# Side-chain swaps in a nanobody modelled against an FkbM family methyltransferase

The nanobody covered a largely helical surface, mixing nonpolar, polar and charged side chains, on an FkbM family methyltransferase from Pseudomonadota. All structures and outcomes described here came from computational prediction of the interface, and none was measured.

Target sequence, possibly one domain of the protein: MWLTEALAATLRPGMVFADVGANLGYFTLLAADLVGSQGRVHAFEPNPPIAGRLRRSVQVNGFAERVSLHECGLSDV

Starting nanobody: QVQLQESGGGLVQPGGSLRLSCAASGTIVSRNIMGWYRQAPGKERELVASIFPLGGTLYAESVEGRFTISRDNVKNTLYLQMNSLKPEDTAMYYCRDDNSNSWGQGTQVTVSS

Predicted starting complex, target first:
Amino acid sequence: MWLTEALAATLRPGMVFADVGANLGYFTLLAADLVGSQGRVHAFEPNPPIAGRLRRSVQVNGFAERVSLHECGLSDV
Amino acid sequence: QVQLQESGGGLVQPGGSLRLSCAASGTIVSRNIMGWYRQAPGKERELVASIFPLGGTLYAESVEGRFTISRDNVKNTLYLQMNSLKPEDTAMYYCRDDNSNSWGQGTQVTVSS
């Protein structure tokens, strides 16, 4: 809820965002929408079935070039 | 003051289609994060679909490929096209403006043979 308002208020075209524990991808996809084609979103989701669904959502939205999906937690990098 | 009014619900047989509408005032549908949520008896309200300010979308896995969220900027209206309806889709459907945390009162969808 409040995170949604914060992201909508702060993300701008060209920004870089990191989504830790991306889950269903609401915030990953919101961020990708807001940062635009010149921005970058790094999404971290260690659960393979969940990451697979997120990857599909990224692809069908045409966000593949702006979203880097990492099937791991931040401690793995 | 944001006001959201859903319509288009009803009784339909399995395999049928419905289109839900959400007429909005006090907010701009094309600039906000808009969504459809649903709540079946005895269950928690769940996200069905979202549309983001620049047109990105997210669907629940259970409705992907069958439901389509869209909006009409001239009419300031949010839509949900529901195809291939199943009994499991029976629920009260709510329109939400995520930016303002505003909800409509809901429209009932009942899928029954």
């Amino acid at each position: 809820m409040w995170l949604t308002e914060a992201l909508a208020a702060t993300l701008r075209p060209g920004m870089v965002f990191a989504d830790v524990g991306a889950n269903l991808g609401y915030f990953t996809l919101l961020a990708a929408d807001l940062v635009g084609s010149q921005g970058r979103v790094h999404a971290f989701e260690p659960n393979p079935p969940i990451a697979g669904r997120l990857r599909r959502s990224v692809q069908v939205n045409g966000f593949a070039e702006r979203v880097s999906l990492h099937e791991c937690g931040l401690s793995d990098v | 003051q944001v006001q959201l009014q859903e319509s288009g619900g009803g009784l339909v047989q399995p395999g049928g289609s419905l289109r839900l509408s959400c007429a909005a005032s006090g907010t701009i549908v094309s600039r906000n994060i808009m969504g459809w949520y649903r709540q079946a008896p005895g269950k928690e309200r769940e996200l069905v679909a979202s549309i983001f300010p620049l047109g990105g979308t997210l669907y629940a896995e259970s409705v992907e490929g069958r439901f389509t969220i869209s909006r009409d900027n001239v009419k300031n209206t949010l839509y949900l096209q529901m195809n291939s309806l199943k009994p499991e889709d029976t629920a009260m459907y709510y329109c939400r403006d995520d930016n303002s945390n505003s909800w409509g009162q809901g429209t009932q969808v009942t899928v029954s043979s």

Residues were numbered sequentially along each chain, without an antibody numbering scheme. In the starting model, the binder's CDR2 loop lay across target Tyr26, Leu29, Leu30, Asp33, Leu34 and Asn61, with CDR1, CDR3 and the framework supplying further contacts. Every swap was made in the binder, and each mutant was built from and compared with the best design so far.

## 1. Phe52Val/Asn99Gln

Phe52Val/Asn99Gln made a far poorer predicted binder, with no reliable placement on the target. In CDR2, Phe52 had rested against target Tyr26, Leu29, Leu30 and Asp33, whereas Asn99 in CDR3 only grazed Glu5 and Ala8. Losing the aromatic ring was the likelier cause, although the swaps were not separated.

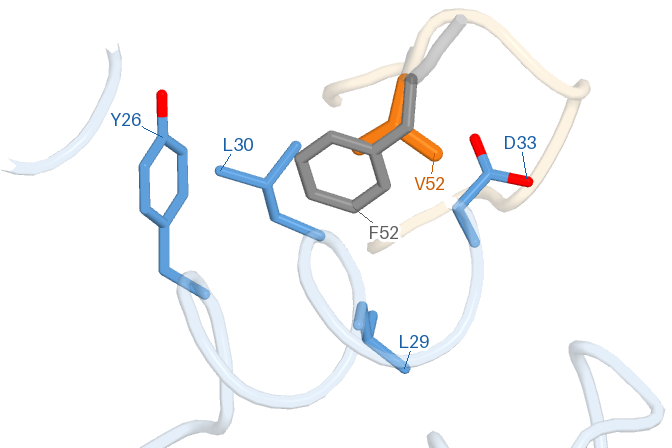
Phe52Val beside target Tyr26, Leu29, Leu30 and Asp33, with the old side chain in gray, the new one in orange and target residues in blue. The close-ups each come from a single predicted structure, whose polar contacts are dashed; the text follows the consensus of the predictions, so the two can differ.

## 2. Gly56Gln/Arg96Lys

With Gly56Gln/Arg96Lys, the nanobody was much less likely to bind, by the model, and its position became uncertain. The CDR2 backbone at Gly56 had hydrogen-bonded to target Asp33, while Arg96 in CDR3 had no consistent partner. Glutamine may have crowded the close backbone approach, but either swap could have contributed.

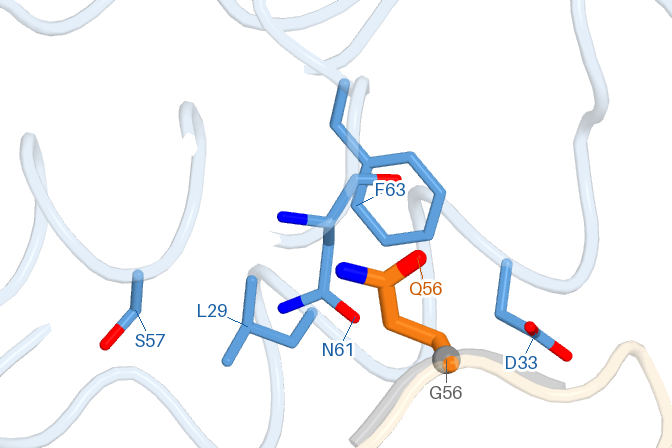
Gly56Gln, overlaid on the earlier pose, with target Leu29, Asp33, Ser57, Asn61 and Phe63.

## 3. Leu54Arg

Leu54Arg increased predicted affinity. Like leucine, the CDR2 arginine lay against target Asp33 and bonded to it through the backbone, but it added a hydrogen bond to the backbone of target Leu34. A long, positive hydrogen-bond donor plausibly suited this acidic spot. The mutant became the best design so far.

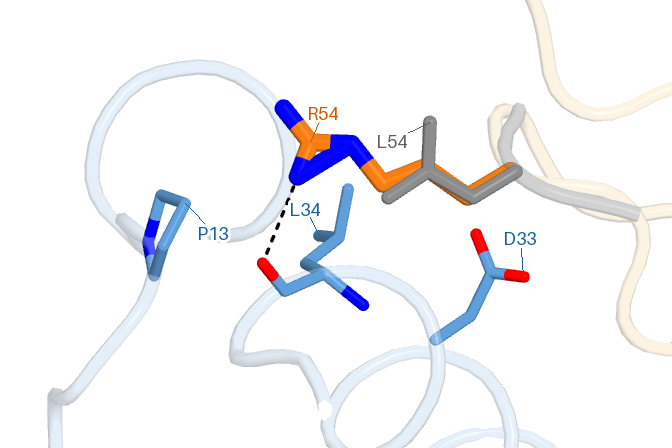
Leu54Arg with target Pro13, Asp33 and Leu34.

## 4. Arg54Asp

The modelled interaction became much weaker with Arg54Asp, and no dependable complex emerged. Arginine's contacts with target Asp33 and Leu34 could no longer be established. Since neutral leucine had been tolerated here, repulsion between the new carboxylate and Asp33 was a reasonable explanation. Arg54 was kept.

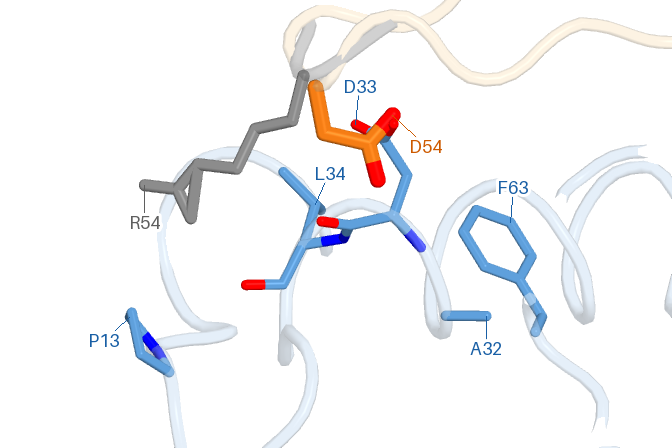
Arg54Asp, overlaid on the earlier pose, with target Pro13, Ala32, Asp33, Leu34 and Phe63.

## 5. Thr57Phe/Asn101Met

Thr57Phe/Asn101Met gave a better predicted binder. In CDR2, Phe57 preserved threonine's backbone hydrogen bond to target Asn61 and added side-chain contact with Val60 and Asn61. In CDR3, Met101 reached target Met1, where asparagine had made no lasting contact. Both swaps probably buried more nonpolar surface, but their shares of the gain were unknown. Both were carried forward.

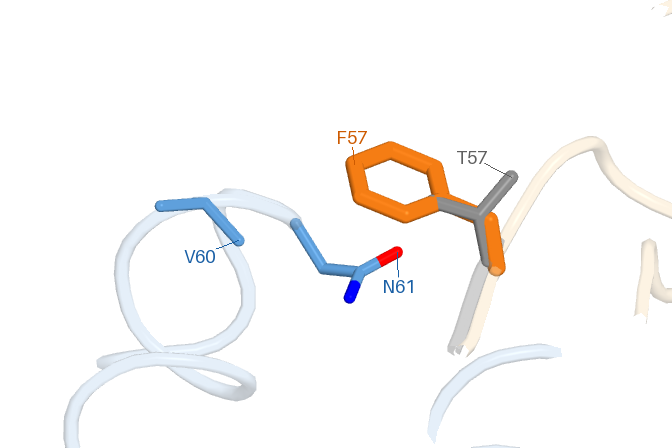
Thr57Phe with target Val60 and Asn61.

## 6. Asn99Ser

Asn99Ser left predicted affinity essentially unchanged. Asparagine had brushed target Glu5 and Ala8, and serine brushed only Glu5, consistent with a peripheral role. A salt bridge from binder framework Glu64 to target Arg56 also disappeared, without evident cost. The swap was not adopted.

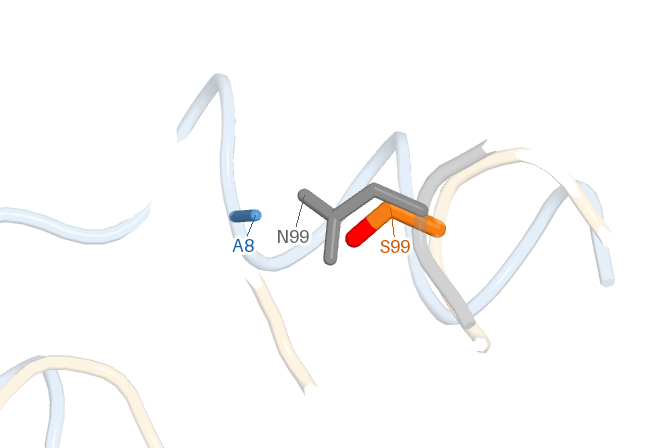
Asn99Ser with target Ala8.

## 7. Leu58Phe

Leu58Phe strengthened the modelled interaction. The CDR2 leucine had touched target Tyr26 and Leu29, and phenylalanine extended this coverage to Leu24 and Gly25, suggesting that a broad ring filled the nonpolar patch more fully. Elsewhere, binder Asp98 gained contact with target Thr4, and binder Met101 with target Glu5. This mutant became the best design so far.

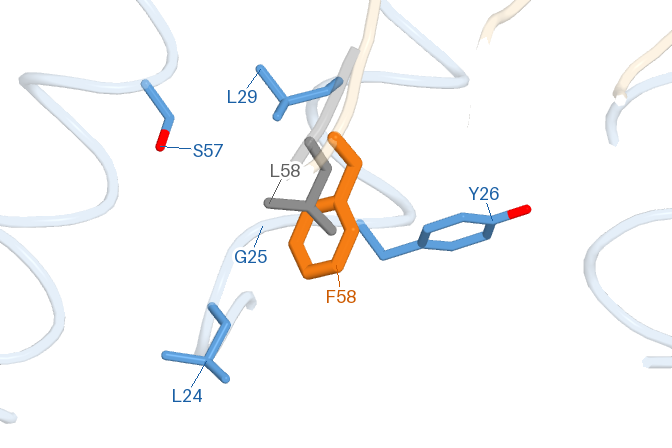
Leu58Phe with target Leu24, Gly25, Tyr26, Leu29 and Ser57.

## 8. Phe58Ile

Predicted affinity decreased with Phe58Ile. Isoleucine still met target Tyr26 and Leu29 but, like leucine, fell short of Leu24 and Gly25, so reach and shape appeared to matter beyond hydrophobicity alone. The hydrogen bond from binder Arg54 to the target Leu34 backbone, which had lapsed in the best design so far, returned without making up the loss. Phe58 stayed.

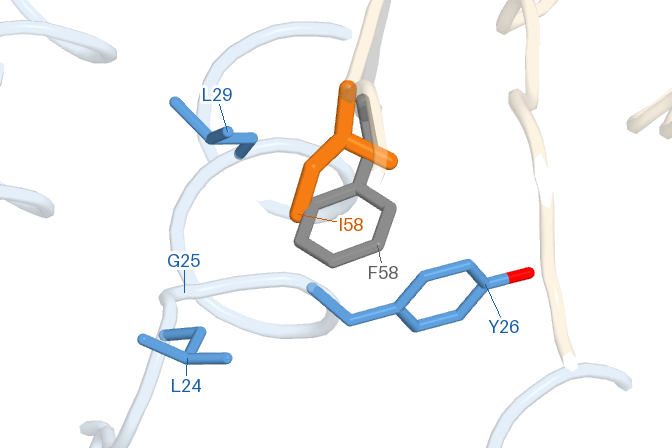
Phe58Ile with target Leu24, Gly25, Tyr26 and Leu29.

## 9. Gly56Leu

The Gly56Leu mutant was far less likely to bind, by the model, and could not be placed with confidence. This time the glycine was replaced on its own. Its backbone bond to target Asp33 probably required a close fit or a loop conformation that a bulky side chain disturbed. Glycine was retained.

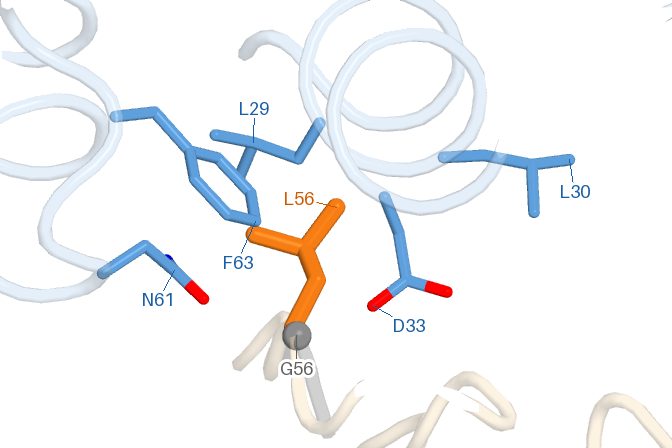
Gly56Leu, overlaid on the earlier pose, with target Leu29, Leu30, Asp33, Asn61 and Phe63.

## 10. Pro53Ala/Gly56Ala

Pro53Ala/Gly56Ala was a poorer predicted binder and was set aside. Ala53 lost the CDR2 proline's contact with target Leu34 and only skimmed Asp33. Ala56 kept the backbone bond to Asp33 and fitted against target Asp33 and Phe63, so a methyl group could apparently be accommodated. Binder Asp98 also lost contact with target Thr4. The decline could not be assigned to either alanine.

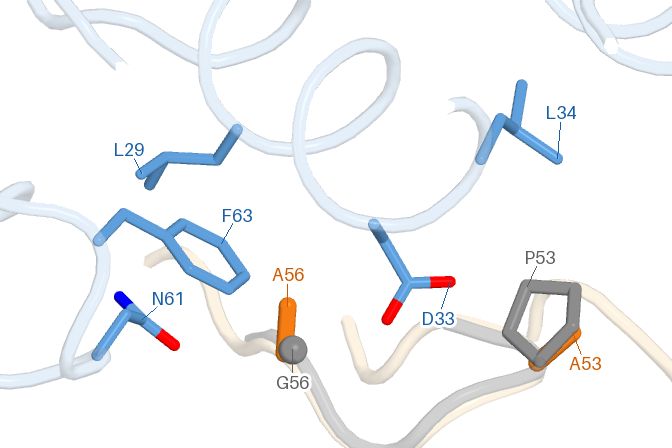
Pro53Ala and Gly56Ala with target Leu29, Asp33, Leu34, Asn61 and Phe63.

## 11. Asp98Gln

After Asp98Gln, the modelled interaction was about as strong as before. Glutamine maintained this CDR3 position's contact with target Thr4 but dropped the hydrogen bond to Tyr26. That bond seemed to contribute little overall, perhaps because water could satisfy the same groups. Asp98 remained in place.

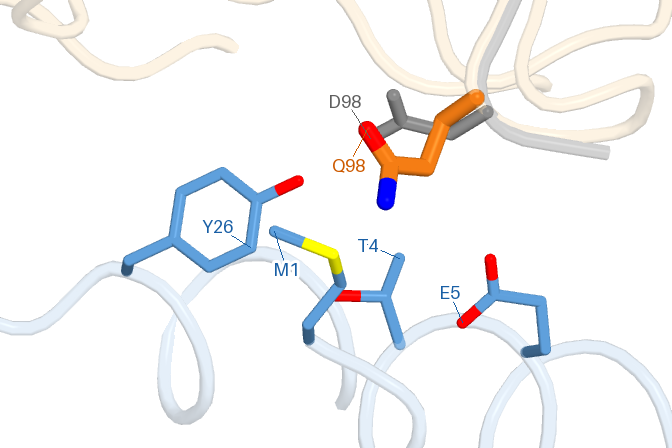
Asp98Gln with target Met1, Thr4, Glu5 and Tyr26.

## 12. Ser50Met

Ser50Met sharply decreased predicted affinity and was rejected. The CDR2 serine had scarcely reached target Tyr26, whereas methionine pressed against it. Meanwhile, binder Asp98 lost target Thr4 and binder Met101 lost target Glu5. The larger side chain may have acted as a wedge, gaining local contact while easing CDR3 away from the target.

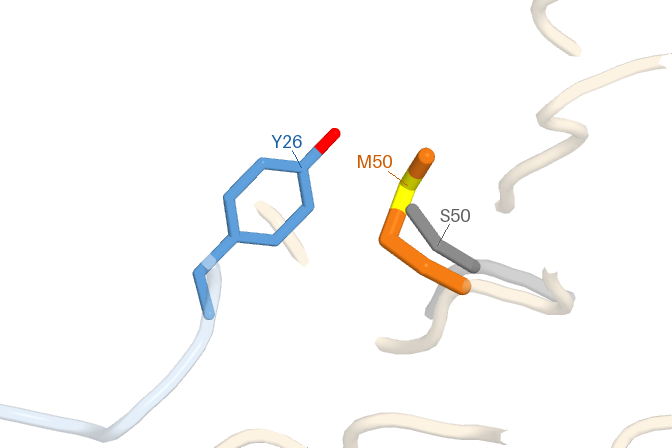
Ser50Met with target Tyr26.

## 13. Phe52Asp

Phe52Asp produced a much poorer predicted binder, for which the model found no convincing orientation. The swap removed the ring covering target Tyr26, Leu29 and Leu30 and introduced a negative charge near Asp33. Both effects were probably unfavorable, and this single change supported a central role for Phe52, which was kept.

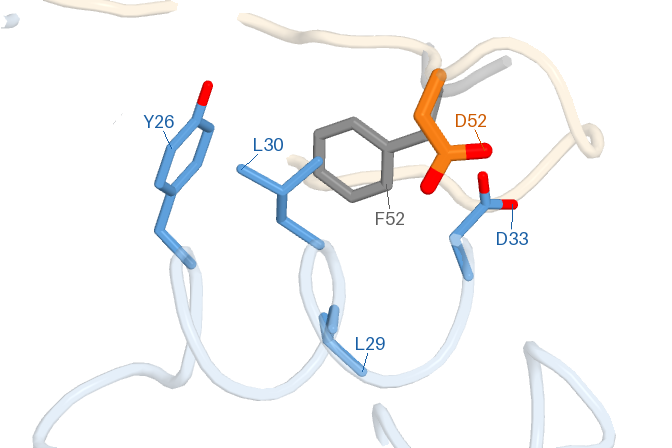
Phe52Asp, overlaid on the earlier pose, with target Tyr26, Leu29, Leu30 and Asp33.

## 14. Arg54Leu/Phe57Ser

The modelled interaction weakened with Arg54Leu/Phe57Ser, and neither swap was kept. Leu54 made the same contacts with target Asp33 as arginine had, but lacked its charge. Ser57 held the backbone bond to target Asn61 while losing the ring's contact with Val60 and Asn61, and binder Asp98 slipped off target Thr4. Because arginine had outperformed leucine in mutant 3, both swaps may have contributed.

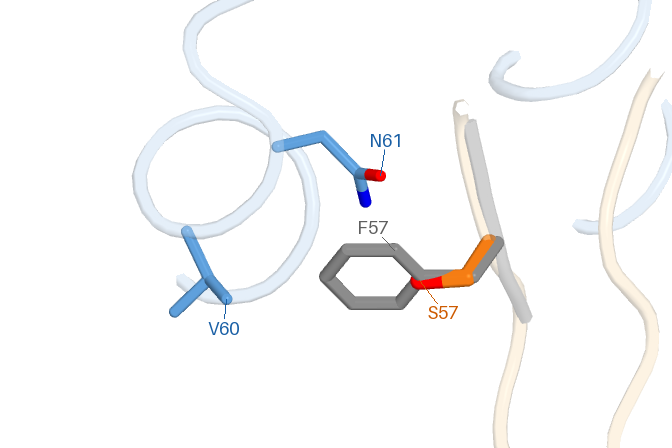
Phe57Ser with target Val60 and Asn61.

## 15. Gly56Arg

Gly56Arg made binding much less likely, by the model, and left the complex without a well-defined arrangement. Although the glycine backbone had bonded to acidic target Asp33, a positive charge was no help here. Together with the glutamine and leucine mutants, this pointed to limited room, whatever the side-chain chemistry. Gly56 again stayed.

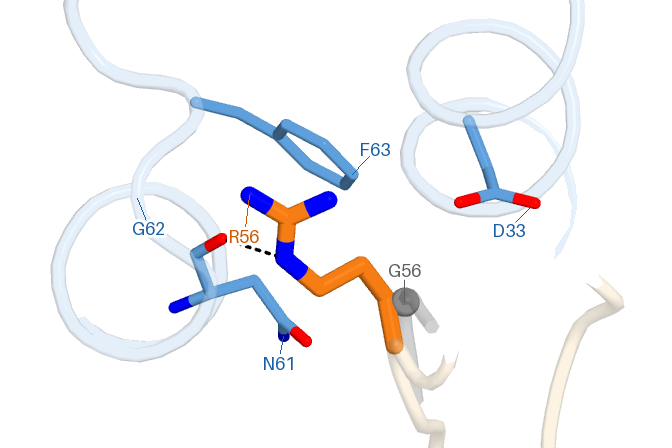
Gly56Arg with target Asp33, Asn61, Gly62 and Phe63.

## 16. Asp98Val

Asp98Val made no appreciable difference to predicted affinity and was not taken forward. Valine gave up the hydrogen bond to target Tyr26 and sat against Thr4 and Glu5. Acidic, neutral polar and nonpolar residues had thus performed similarly, suggesting a permissive position.

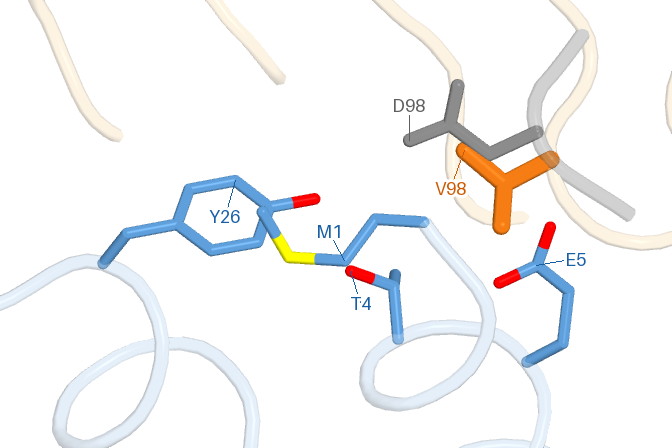
Asp98Val with target Met1, Thr4, Glu5 and Tyr26.

## 17. Phe52Lys/Arg96Tyr

Predicted affinity fell steeply with Phe52Lys/Arg96Tyr, and no trustworthy binding geometry remained. Phe52 had covered target Tyr26, Leu29, Leu30 and Asp33, and binder Arg96 by now touched target Met1. Charged, flexible lysine was probably a poor substitute for the ring, in line with the other replacements of Phe52, although the tyrosine's effect was not isolated. Both swaps were discarded.

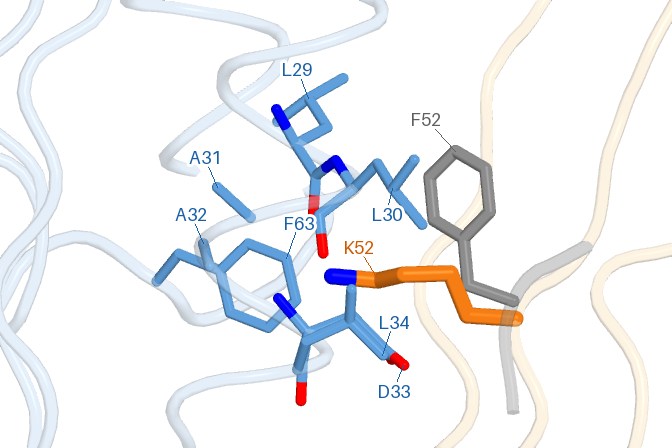
Phe52Lys, overlaid on the earlier pose, with target residues Leu29 through Leu34 and Phe63.

## 18. Gly55Trp

Gly55Trp yielded a poorer predicted binder and was not retained. The CDR2 backbone bond to target Asp33 survived, and the indole found no new partner. The contacts did not explain the decline, though the loop may have favored glycine's conformational freedom.

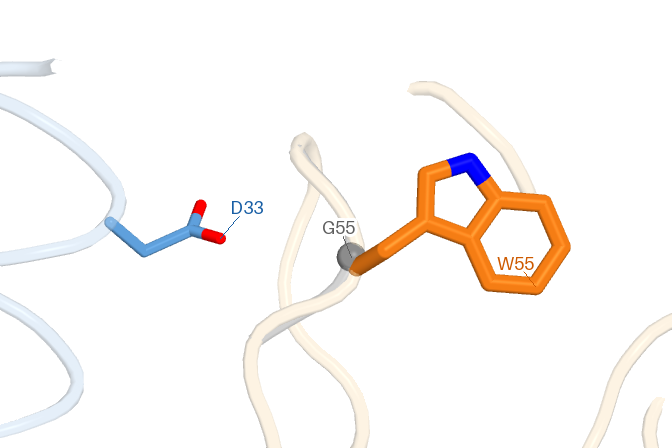
Gly55Trp with target Asp33.

## The resulting design and what the predictions favor

The best design overall was mutant 7, carrying Leu54Arg/Thr57Phe/Leu58Phe/Asn101Met. It was a far better predicted binder than the starting nanobody, and its interface was modelled with confidence.

Final sequence: QVQLQESGGGLVQPGGSLRLSCAASGTIVSRNIMGWYRQAPGKERELVASIFPRGGFFYAESVEGRFTISRDNVKNTLYLQMNSLKPEDTAMYYCRDDNSMSWGQGTQVTVSS

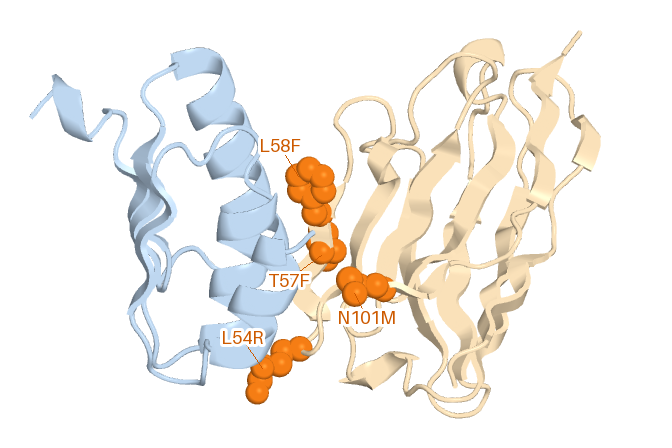
The whole final complex, with the target in pale blue, the binder in pale orange and side chains that differ from the start as orange spheres.

The predictions favored an interface carried by CDR2, with aromatic side chains over the target's nonpolar surface. Binder Phe52 covered target Tyr26, Leu29 and Leu30, and Phe58 reached target Leu24 and Gly25 where aliphatic residues did not. Phe57 against target Val60 and Asn61 also appeared useful, as did Pro53 against Leu34 and Met101 near Met1 and Glu5, but none of these was tested alone.

Around target Asp33, the model favored backbone hydrogen bonds from binder positions 54 to 56, with arginine at 54 and glycine at 55 and 56. Binder Ile33 on target Thr4 and Leu30, and the salt bridge from binder Glu61 to target Arg53, persisted but were never varied. Binder positions 98 and 99 tolerated their single swaps without predicted gain.

The changes to avoid, by these predictions, were loss of the ring at binder position 52 or 58, negative charge at 52 or 54, and added bulk at 50, 55 or 56.